# Reading a nanobody's interface with a tyrosine phosphatase

The starting design is a 116-residue nanobody with no settled pose on its target, a eukaryotic protein-tyrosine-phosphatase. All structures and binding outcomes described here are computed, and none is measured.

Target sequence: MSYFIPPVNYGMIEEDLYRSGQPNELNFPFLERLNLRTIIYLALEEPNPQFQSFVEEQDIQLVFLGGNTRMESRRKSWEPLSEETVLAALDIILDRANYPLYITCHLGRDRTGAVVGCLRKIQGWHLSSIFEEYRRFAGSKVRLQNEQFIELFDTDLVTIPVNPPSWLRKHL

Starting design: QLQLVESGGGLVQAGGSLRLSCTASGSTLEWGWFRQGPGKEREFVAVINVENGNTYYVDSVKGRFTISRDNAKNTLYLQMNSLKSEDTAVYYCAAVSEEDSDHLYWGKGTRVTVSS

Predicted starting complex, target first:
């Protein structure tokens, strides 16, 4: 029996949709059991070699949407996420072909939180519930800039693809 | 850079007990123990999630080993009871730090020998 230790700040967003901080080799057996098809990697720096080898061995599609190297030298958790990057992430999240799907950044707080917050807007959540979820994962590192980004995000920019996830099917 | 220092290894008879300690130089997010027996690969033993206190064990040690920590001393413990010859290994402390959450830091190890 293998051990299954989740990455830091792990959570389930919806069926077969997960979030966390950057996985490390301690977490790889846990990730294997999720039978992931796609990982959205939002950290600023490129994935380390161990993680790249893991995703290759598991035949997982790694989508690197971070990579603003101009600001890489200072603070990983504070780097702002562009609207363009959030839209790219949402295009992947809203297509069932990419599932099971995993979203990660440095600590699973800022960049991941912004993307998930914008997803919850698309799902029609009240802002108070969106901010409660964001704050729960951000812990002591709540950023007003992220909450403002989520609040101001225009869901009309998002196109729902032909084959969305089942949990998005109805608004009830 | 996070530094980890193990202690408490030694020679013990089968059925006996031993307590390992690991002191960390900084904050940890996940913190645990691995071991490497003679001619074997390093294997997971136990880990504690520092933020929520959840613990995880490899099946072969469940009920015999207990992982715990002392926040005030920034020290991790592994209480090993009902030791078997199969538990003979170098035990390594390992941790994930907030600054490098994709990197697992390792101690130098402490040797445990269980004599039959």
């Amino acid at each position: 029996m293998s051990y299954f230790i989740p990455p830091v700040n792990y959570g389930m967003i919806e069926e077969d949709l997960y979030r966390s901080g950057q996985p490390n080799e301690l977490n790889f057996p846990f990730l294997e059991r999720l039978n992931l098809r796609t990982i959205i990697y939002l950290a600023l720096e490129e994935p380390n070699p161990q993680f790249q080898s893991f995703v290759e061995e598991q035949d997982i599609q790694l989508v690197f949407l971070g990579g603003n190297t101009r600001m890489e030298s200072r603070r990983k958790s504070w780097e702002p996420l562009s609207e363009e990057t959030v839209l790219a992430a949402l295009d992947i999240i809203l297509d069932r072909a990419n599932y099971p799907l995993y979203i990660t950044c440095h600590l699973g707080r800022d960049r991941t939180g912004a993307v998930v917050g914008c997803l919850r807007k698309i799902q029609g959540w009240h802002l108070s519930s969106i901010f409660e979820e964001y704050r729960r994962f951000a812990g002591s590192k709540v950023r007003l800039q992220n909450e403002q980004f989520i609040e101001l995000f225009d869901t009309d920019l998002v196109t729902i693809p032909v084959n969305p996830p089942s949990w998005l099917r109805k608004h009830l | 850079q996070l530094q980890l220092v193990e202690s408490g290894g030694g020679l013990v008879q089968a059925g006996g007990s031993l307590r390992l300690s690991c002191t960390a130089s900084g904050s940890t997010l996940e913190w645990g123990w691995f071991r490497q027996g003679p001619g074997k690969e390093r294997e997971f033993v136990a880990v504690i999630n520092v933020e929520n206190g959840n613990t995880y064990y490899v099946d072969s040690v469940k009920g015999r080993f207990t992982i715990s920590r002392d926040n005030a001393k920034n020290t991790l413990y592994l209480q090993m009871n009902s030791l078997k010859s199969e538990d003979t290994a170098v035990y390594y402390c390992a941790a994930v730090s907030e600054e490098d959450s994709d990197h697992l830091y390792w101690g130098k190890g402490t040797r445990v020998t269980v004599s039959s």

Residues are numbered sequentially along each chain, not by an antibody scheme. Each design is built on the running best, initially the starting design, and compared with it.

## The binding loops and nearby framework

V96H + H103L changes the binder's third binding loop, CDR3, where neither Val96 nor His103 has a definable target partner. Predicted binding is weaker. The pose remains uncertain, so contacts cannot explain the loss, and both replacements are dropped.

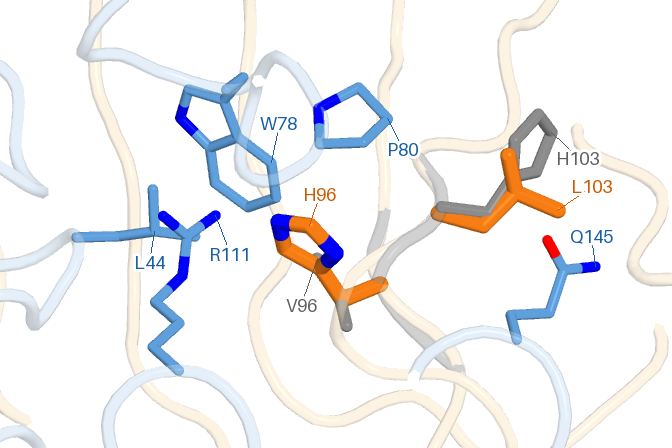
V96H + H103L near target Trp78, Pro80 and Arg111, with the old binder overlaid on the new pose, old side chains gray, new ones orange and target residues blue. The close-ups each come from a single predicted structure, whose polar contacts are dashed; the discussion ignores those that don't recur across predictions.

L29Y puts an aromatic ring in the binder's first loop, CDR1, where Leu29 has no reliable contacts. The predicted effect is negative. With the binder still unplaced, there is no structural explanation, and leucine stays.

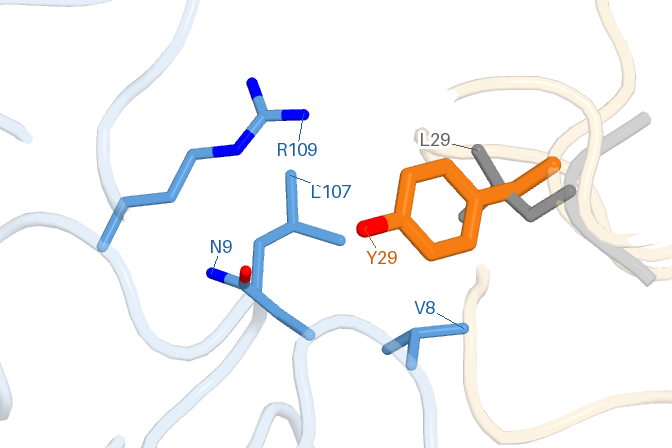
L29Y beside target Val8, Asn9, Leu107 and Arg109.

Y56F + V96Y removes a hydroxyl from binder Tyr56 and enlarges binder Val96, neither of which has assignable contacts. Predicted affinity is lower. No clear pose emerges, and the pair is discarded without showing which replacement is responsible.

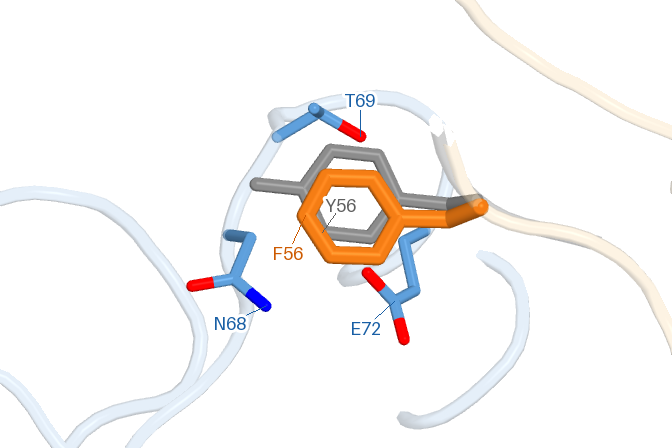
Y56F near target Asn68, Thr69 and Glu72, with the old binder overlaid on the new pose.

L104Y replaces binder Leu104, near the end of CDR3 and likewise without a defined partner. This design has weaker predicted binding. Its placement is too uncertain to suggest why, and the running best is unchanged.

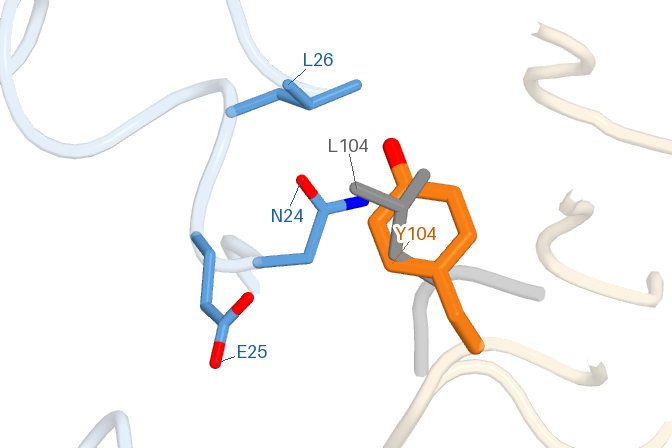
L104Y beside target Asn24, Glu25 and Leu26.

V47Y + Y56F alters binder Val47 and Tyr56, which flank the second loop and have no established contacts. The predicted effect is negative, with the pose again unresolved. Y56F has now appeared in two rejected pairs, but never alone, so its own effect is unknown.

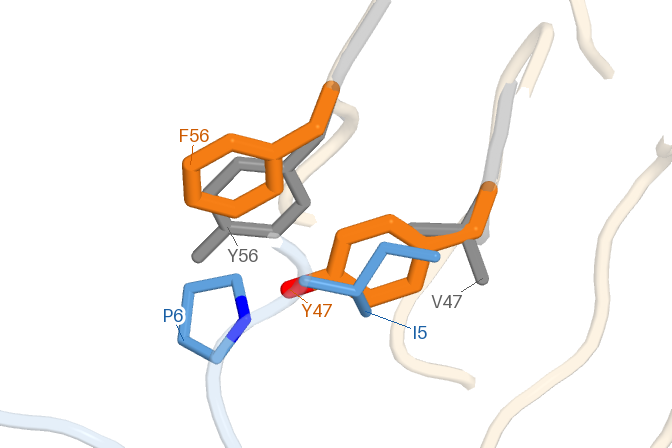
V47Y + Y56F near target Ile5 and Pro6, with the old binder overlaid on the new pose.

## CDR3 and its surroundings

D102G removes the side chain of binder Asp102, which lies in an acidic stretch of CDR3 and has no definable contacts. Predicted affinity is far higher, and this design becomes the running best. The binder now adopts a clear pose, with the Gly102 backbone hydrogen-bonding to target Asn48. Glycine allows backbone angles that other residues find costly, so it may let the loop fit the surface. Removing a negative charge could also help.

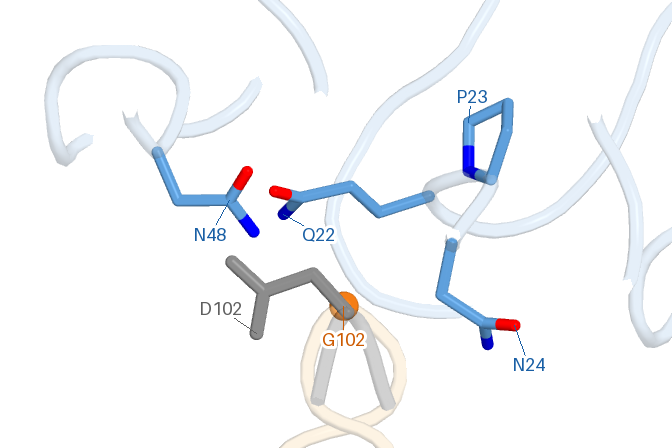
D102G beside target Gln22, Pro23, Asn24 and Asn48.

L29F + V96K changes binder Leu29, which rests against target Val8, and binder Val96, which grazes target Val8 and Asn24. Predicted binding is far weaker, and both are rejected. The defined pose disappears. A rigid ring might crowd target Val8, or lysine might bring an unpaired charge into a tight space, but the two effects cannot be separated.

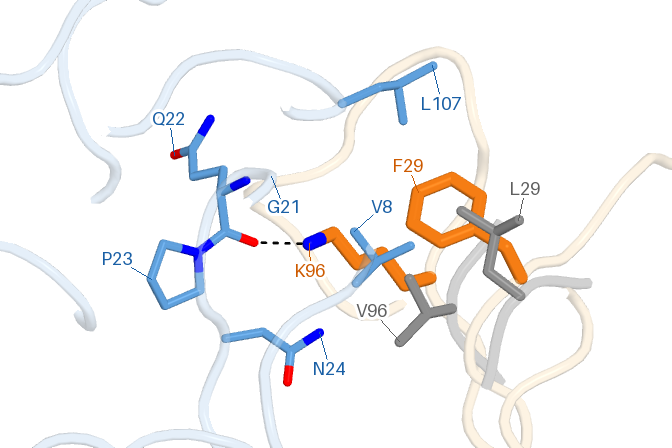
L29F + V96K near target Val8, Gln22, Asn24 and Leu107.

E98A + S101K replaces two polar CDR3 residues. Binder Glu98 forms a salt bridge with target Arg109, while binder Ser101 hydrogen-bonds to the backbone of target His106 and, through its own backbone, to target Asn24. The pair gives lower predicted affinity and is dropped.

Ala98 makes no lasting contact. Lys101 lies against target His106 and hydrogen-bonds to it, with a backbone bond to target Asn48, and binder Leu104 gains contact with target Leu26. The lost salt bridge may outweigh these additions, though the long lysine could also be displacing the loop.

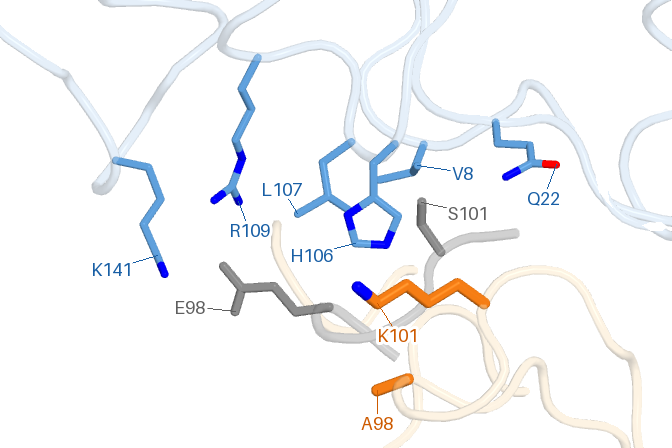
E98A + S101K near target His106, Leu107, Arg109 and Lys141.

## The target's N-terminal stretch and the edge of CDR3

Y56I replaces binder Tyr56, which lies across target Ile5 and Pro6. Predicted affinity is essentially unchanged, so the running best keeps tyrosine. Ile56 touches only Ile5, and contacts shift elsewhere. Binder Val96 gains target Val8, binder Glu30 loses target Leu26, and binder Ser101 trades its hydrogen bonds for a backbone bond to target Gln22 and packing against target His106. These gains and losses may roughly cancel.

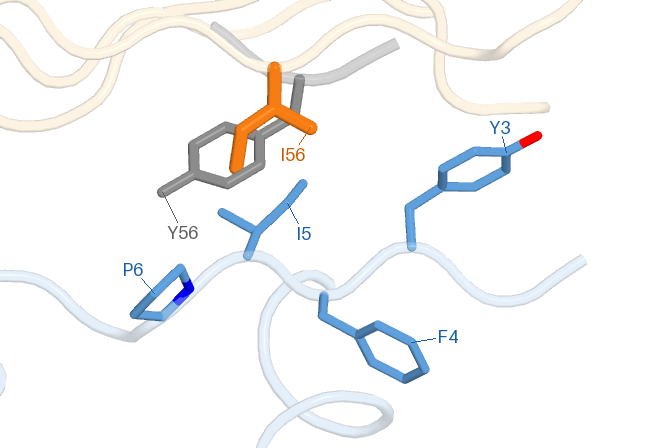
Y56I beside target Tyr3, Phe4, Ile5 and Pro6.

D100N neutralizes binder Asp100, which only brushes target His106. The predicted effect is neutral, and the design is not adopted. Asn100 makes similarly faint contact with target Asn48, suggesting that charge matters little at this peripheral position.

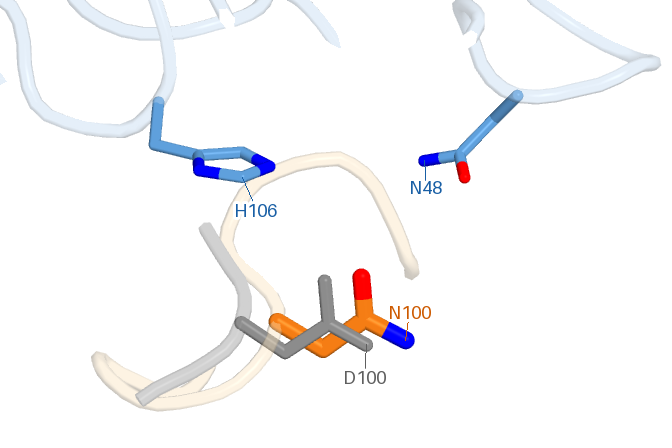
D100N near target Asn48 and His106.

T55S + Y56F trims a methyl from binder Thr55, which has no persistent target contact, and a hydroxyl from binder Tyr56, over target Ile5 and Pro6. Predicted binding is weaker, so neither is kept. Ser55 remains out of contact and Phe56 retains both partners, leaving the loss unexplained. The missing hydroxyl is not an obvious answer, since isoleucine also lacks it and is tolerated.

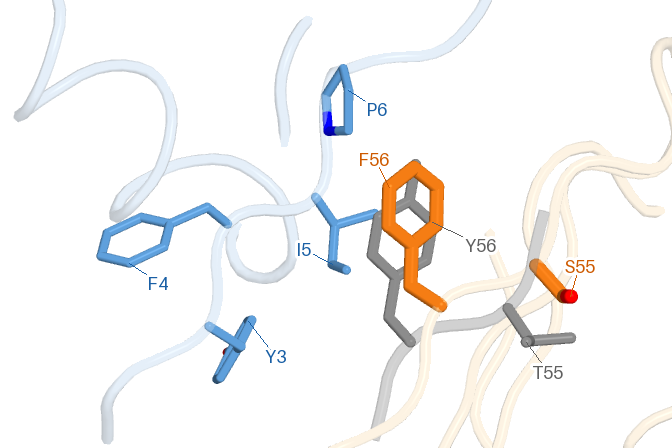
T55S + Y56F beside target Tyr3, Phe4, Ile5 and Pro6.

E30L + D100N removes two acidic groups. Binder Glu30 sits against target Val8 and Leu26, while binder Asp100 skims target His106. Predicted affinity is higher, and both replacements join D102G in the running best.

Leu30 nestles against target Ile5 and Val8, and Asn100 hydrogen-bonds to target Gln22 while leaning on target His106. Because D100N alone makes little difference, E30L is the likelier contributor. Leucine plausibly suits this nonpolar patch because it covers the surface without the cost of stripping water from a carboxylate.

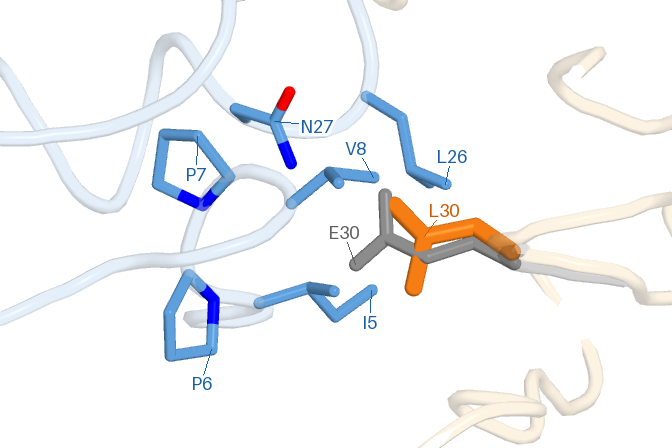
E30L among target Ile5, Pro6, Val8 and Leu26.

## The CDR3 tip near target His106 and Asn48

N100I exchanges binder Asn100, with its hydrogen bond to target Gln22 and packing against target His106, for a hydrophobic residue. The predicted effect is negative, and asparagine stays. Ile100 loses the bond and hardly reaches His106. Aspartate is tolerated with equally little contact, so the cause may be that a branched, nonpolar side chain fits this turn poorly.

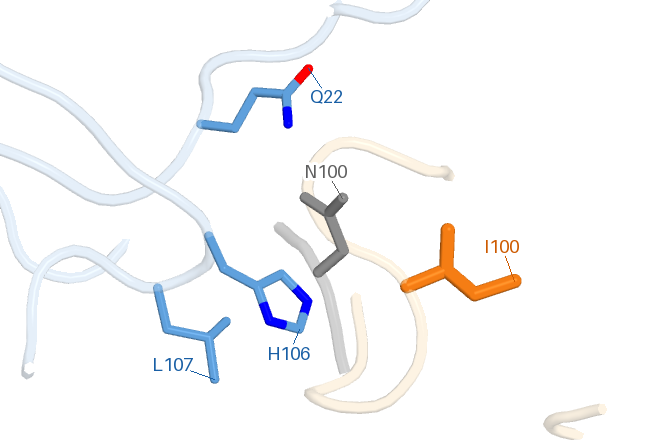
N100I near target Gln22, His106 and Leu107.

S101A removes the hydroxyl of binder Ser101. In the running best, this serine touches target Val8 and hydrogen-bonds to the backbones of target Gln22 and His106, while its own backbone bonds to target Asn24 and His106. Predicted binding is stronger, making this design the running best.

Ala101 keeps the backbone bonds to both residues and fits against target His106. Elsewhere, binder Leu30 gains target Leu26 and binder Glu98 gains target Leu107. The hydroxyl's bonds may not have repaid the cost of taking it out of water, and the smaller side chain may let its neighbors settle closer.

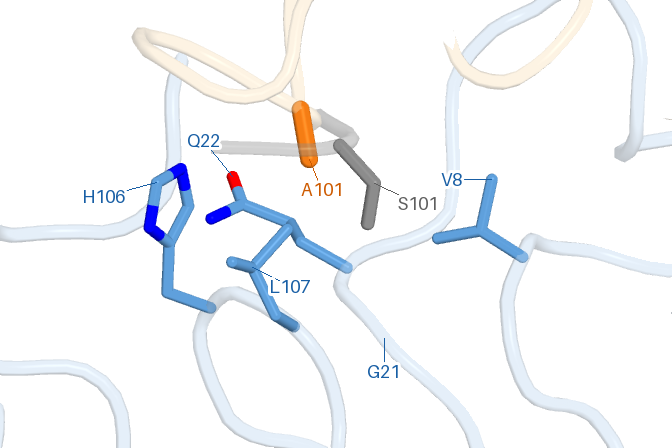
S101A among target Val8, Gly21, Gln22, His106 and Leu107.

H103Y enlarges binder His103, which makes glancing contact with target Asn24. Predicted affinity stays about level, and histidine is retained. Tyr103 rests against target Asn48, but this added packing apparently brings no net benefit.

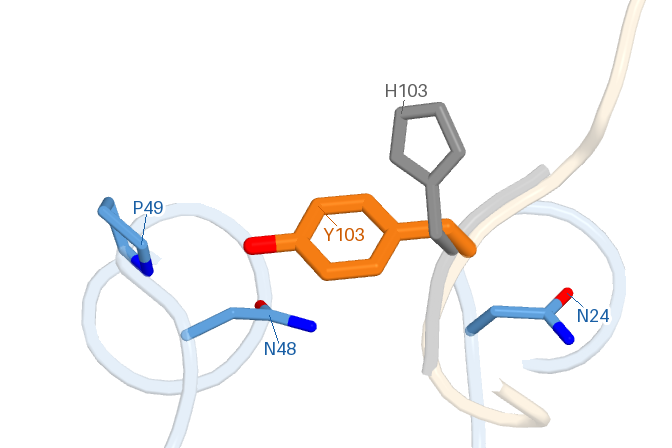
H103Y beside target Asn24, Asn48 and Pro49.

N100D restores the charge at binder position 100, where asparagine now only grazes target His106. There is no appreciable change in predicted binding, so Asn100 remains. Aspartate makes the same slight contact. The two residues have now behaved alike in two backgrounds, strengthening the inference that E30L drives the gain from E30L + D100N.

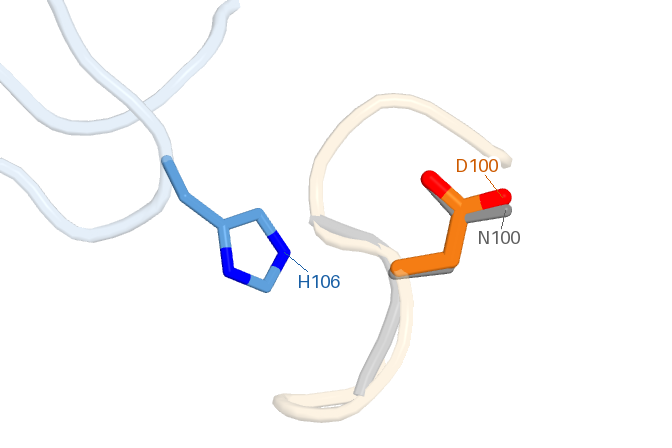
N100D next to target His106.

A101L adds bulk at binder Ala101, which sits against target His106 and bonds through its backbone to target Asn24 and His106. Predicted affinity is lower, and alanine is kept. Leu101 touches target Val8, Gly21, His106 and Leu107 and preserves the Asn24 bond. However, the backbone bond to His106 is gone, as is the salt bridge between binder Glu98 and target Arg109. The larger side chain probably wedges the loop away from these partners.

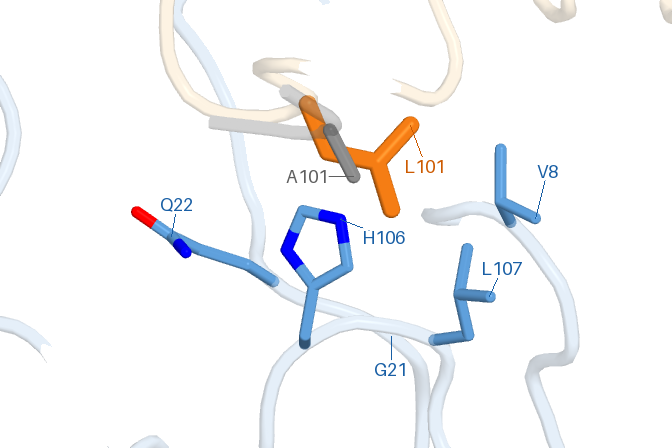
A101L among target Val8, Gly21, Gln22, His106 and Leu107.

## The interface as a whole

The best design overall carries E30L + D100N + S101A + D102G. It has a well-defined modelled interface and far higher predicted affinity than the starting design.

Final design: QLQLVESGGGLVQAGGSLRLSCTASGSTLLWGWFRQGPGKEREFVAVINVENGNTYYVDSVKGRFTISRDNAKNTLYLQMNSLKSEDTAVYYCAAVSEENAGHLYWGKGTRVTVSS

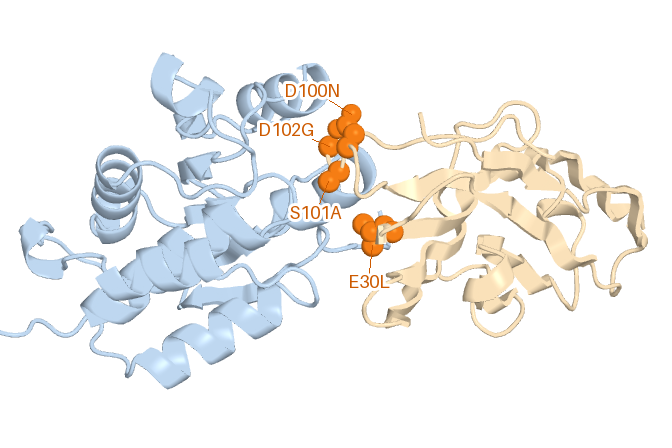
The final complex, with the target pale blue, the binder pale orange and side chains that differ from the start shown as orange spheres.

The predictions favor hydrophobic cover for the target's N-terminal stretch and nearby Leu26. Binder Leu30 spans target Ile5, Val8 and Leu26, and appears better suited there than glutamate. Around it, binder Leu29 meets target Val8, binder Phe44 meets target Tyr3 and Ile5, and binder Phe34 and Val47 meet target Leu26. Binder Tyr56 covers target Ile5 and Pro6, although isoleucine does about as well. Binder Leu104 adds packing against target Glu25.

In CDR3, they favor small residues that let the backbone do the bonding: alanine at 101 for target Asn24 and His106, and glycine at 102 for target Asn48. Binder position 100 accepts asparagine or aspartate, and 103 accepts histidine or tyrosine. Acidic side chains look worth keeping at binder Glu51 and Glu98, which both pair with target Arg109.

The predictions argue against bulk at binder position 101, isoleucine at 100, aspartate at 102, and phenylalanine at 29 combined with lysine at 96. They favor nonpolar side chains on the hydrophobic patch, negative charge beside target Arg109, and a CDR3 tip compact enough to keep its backbone hydrogen bonds.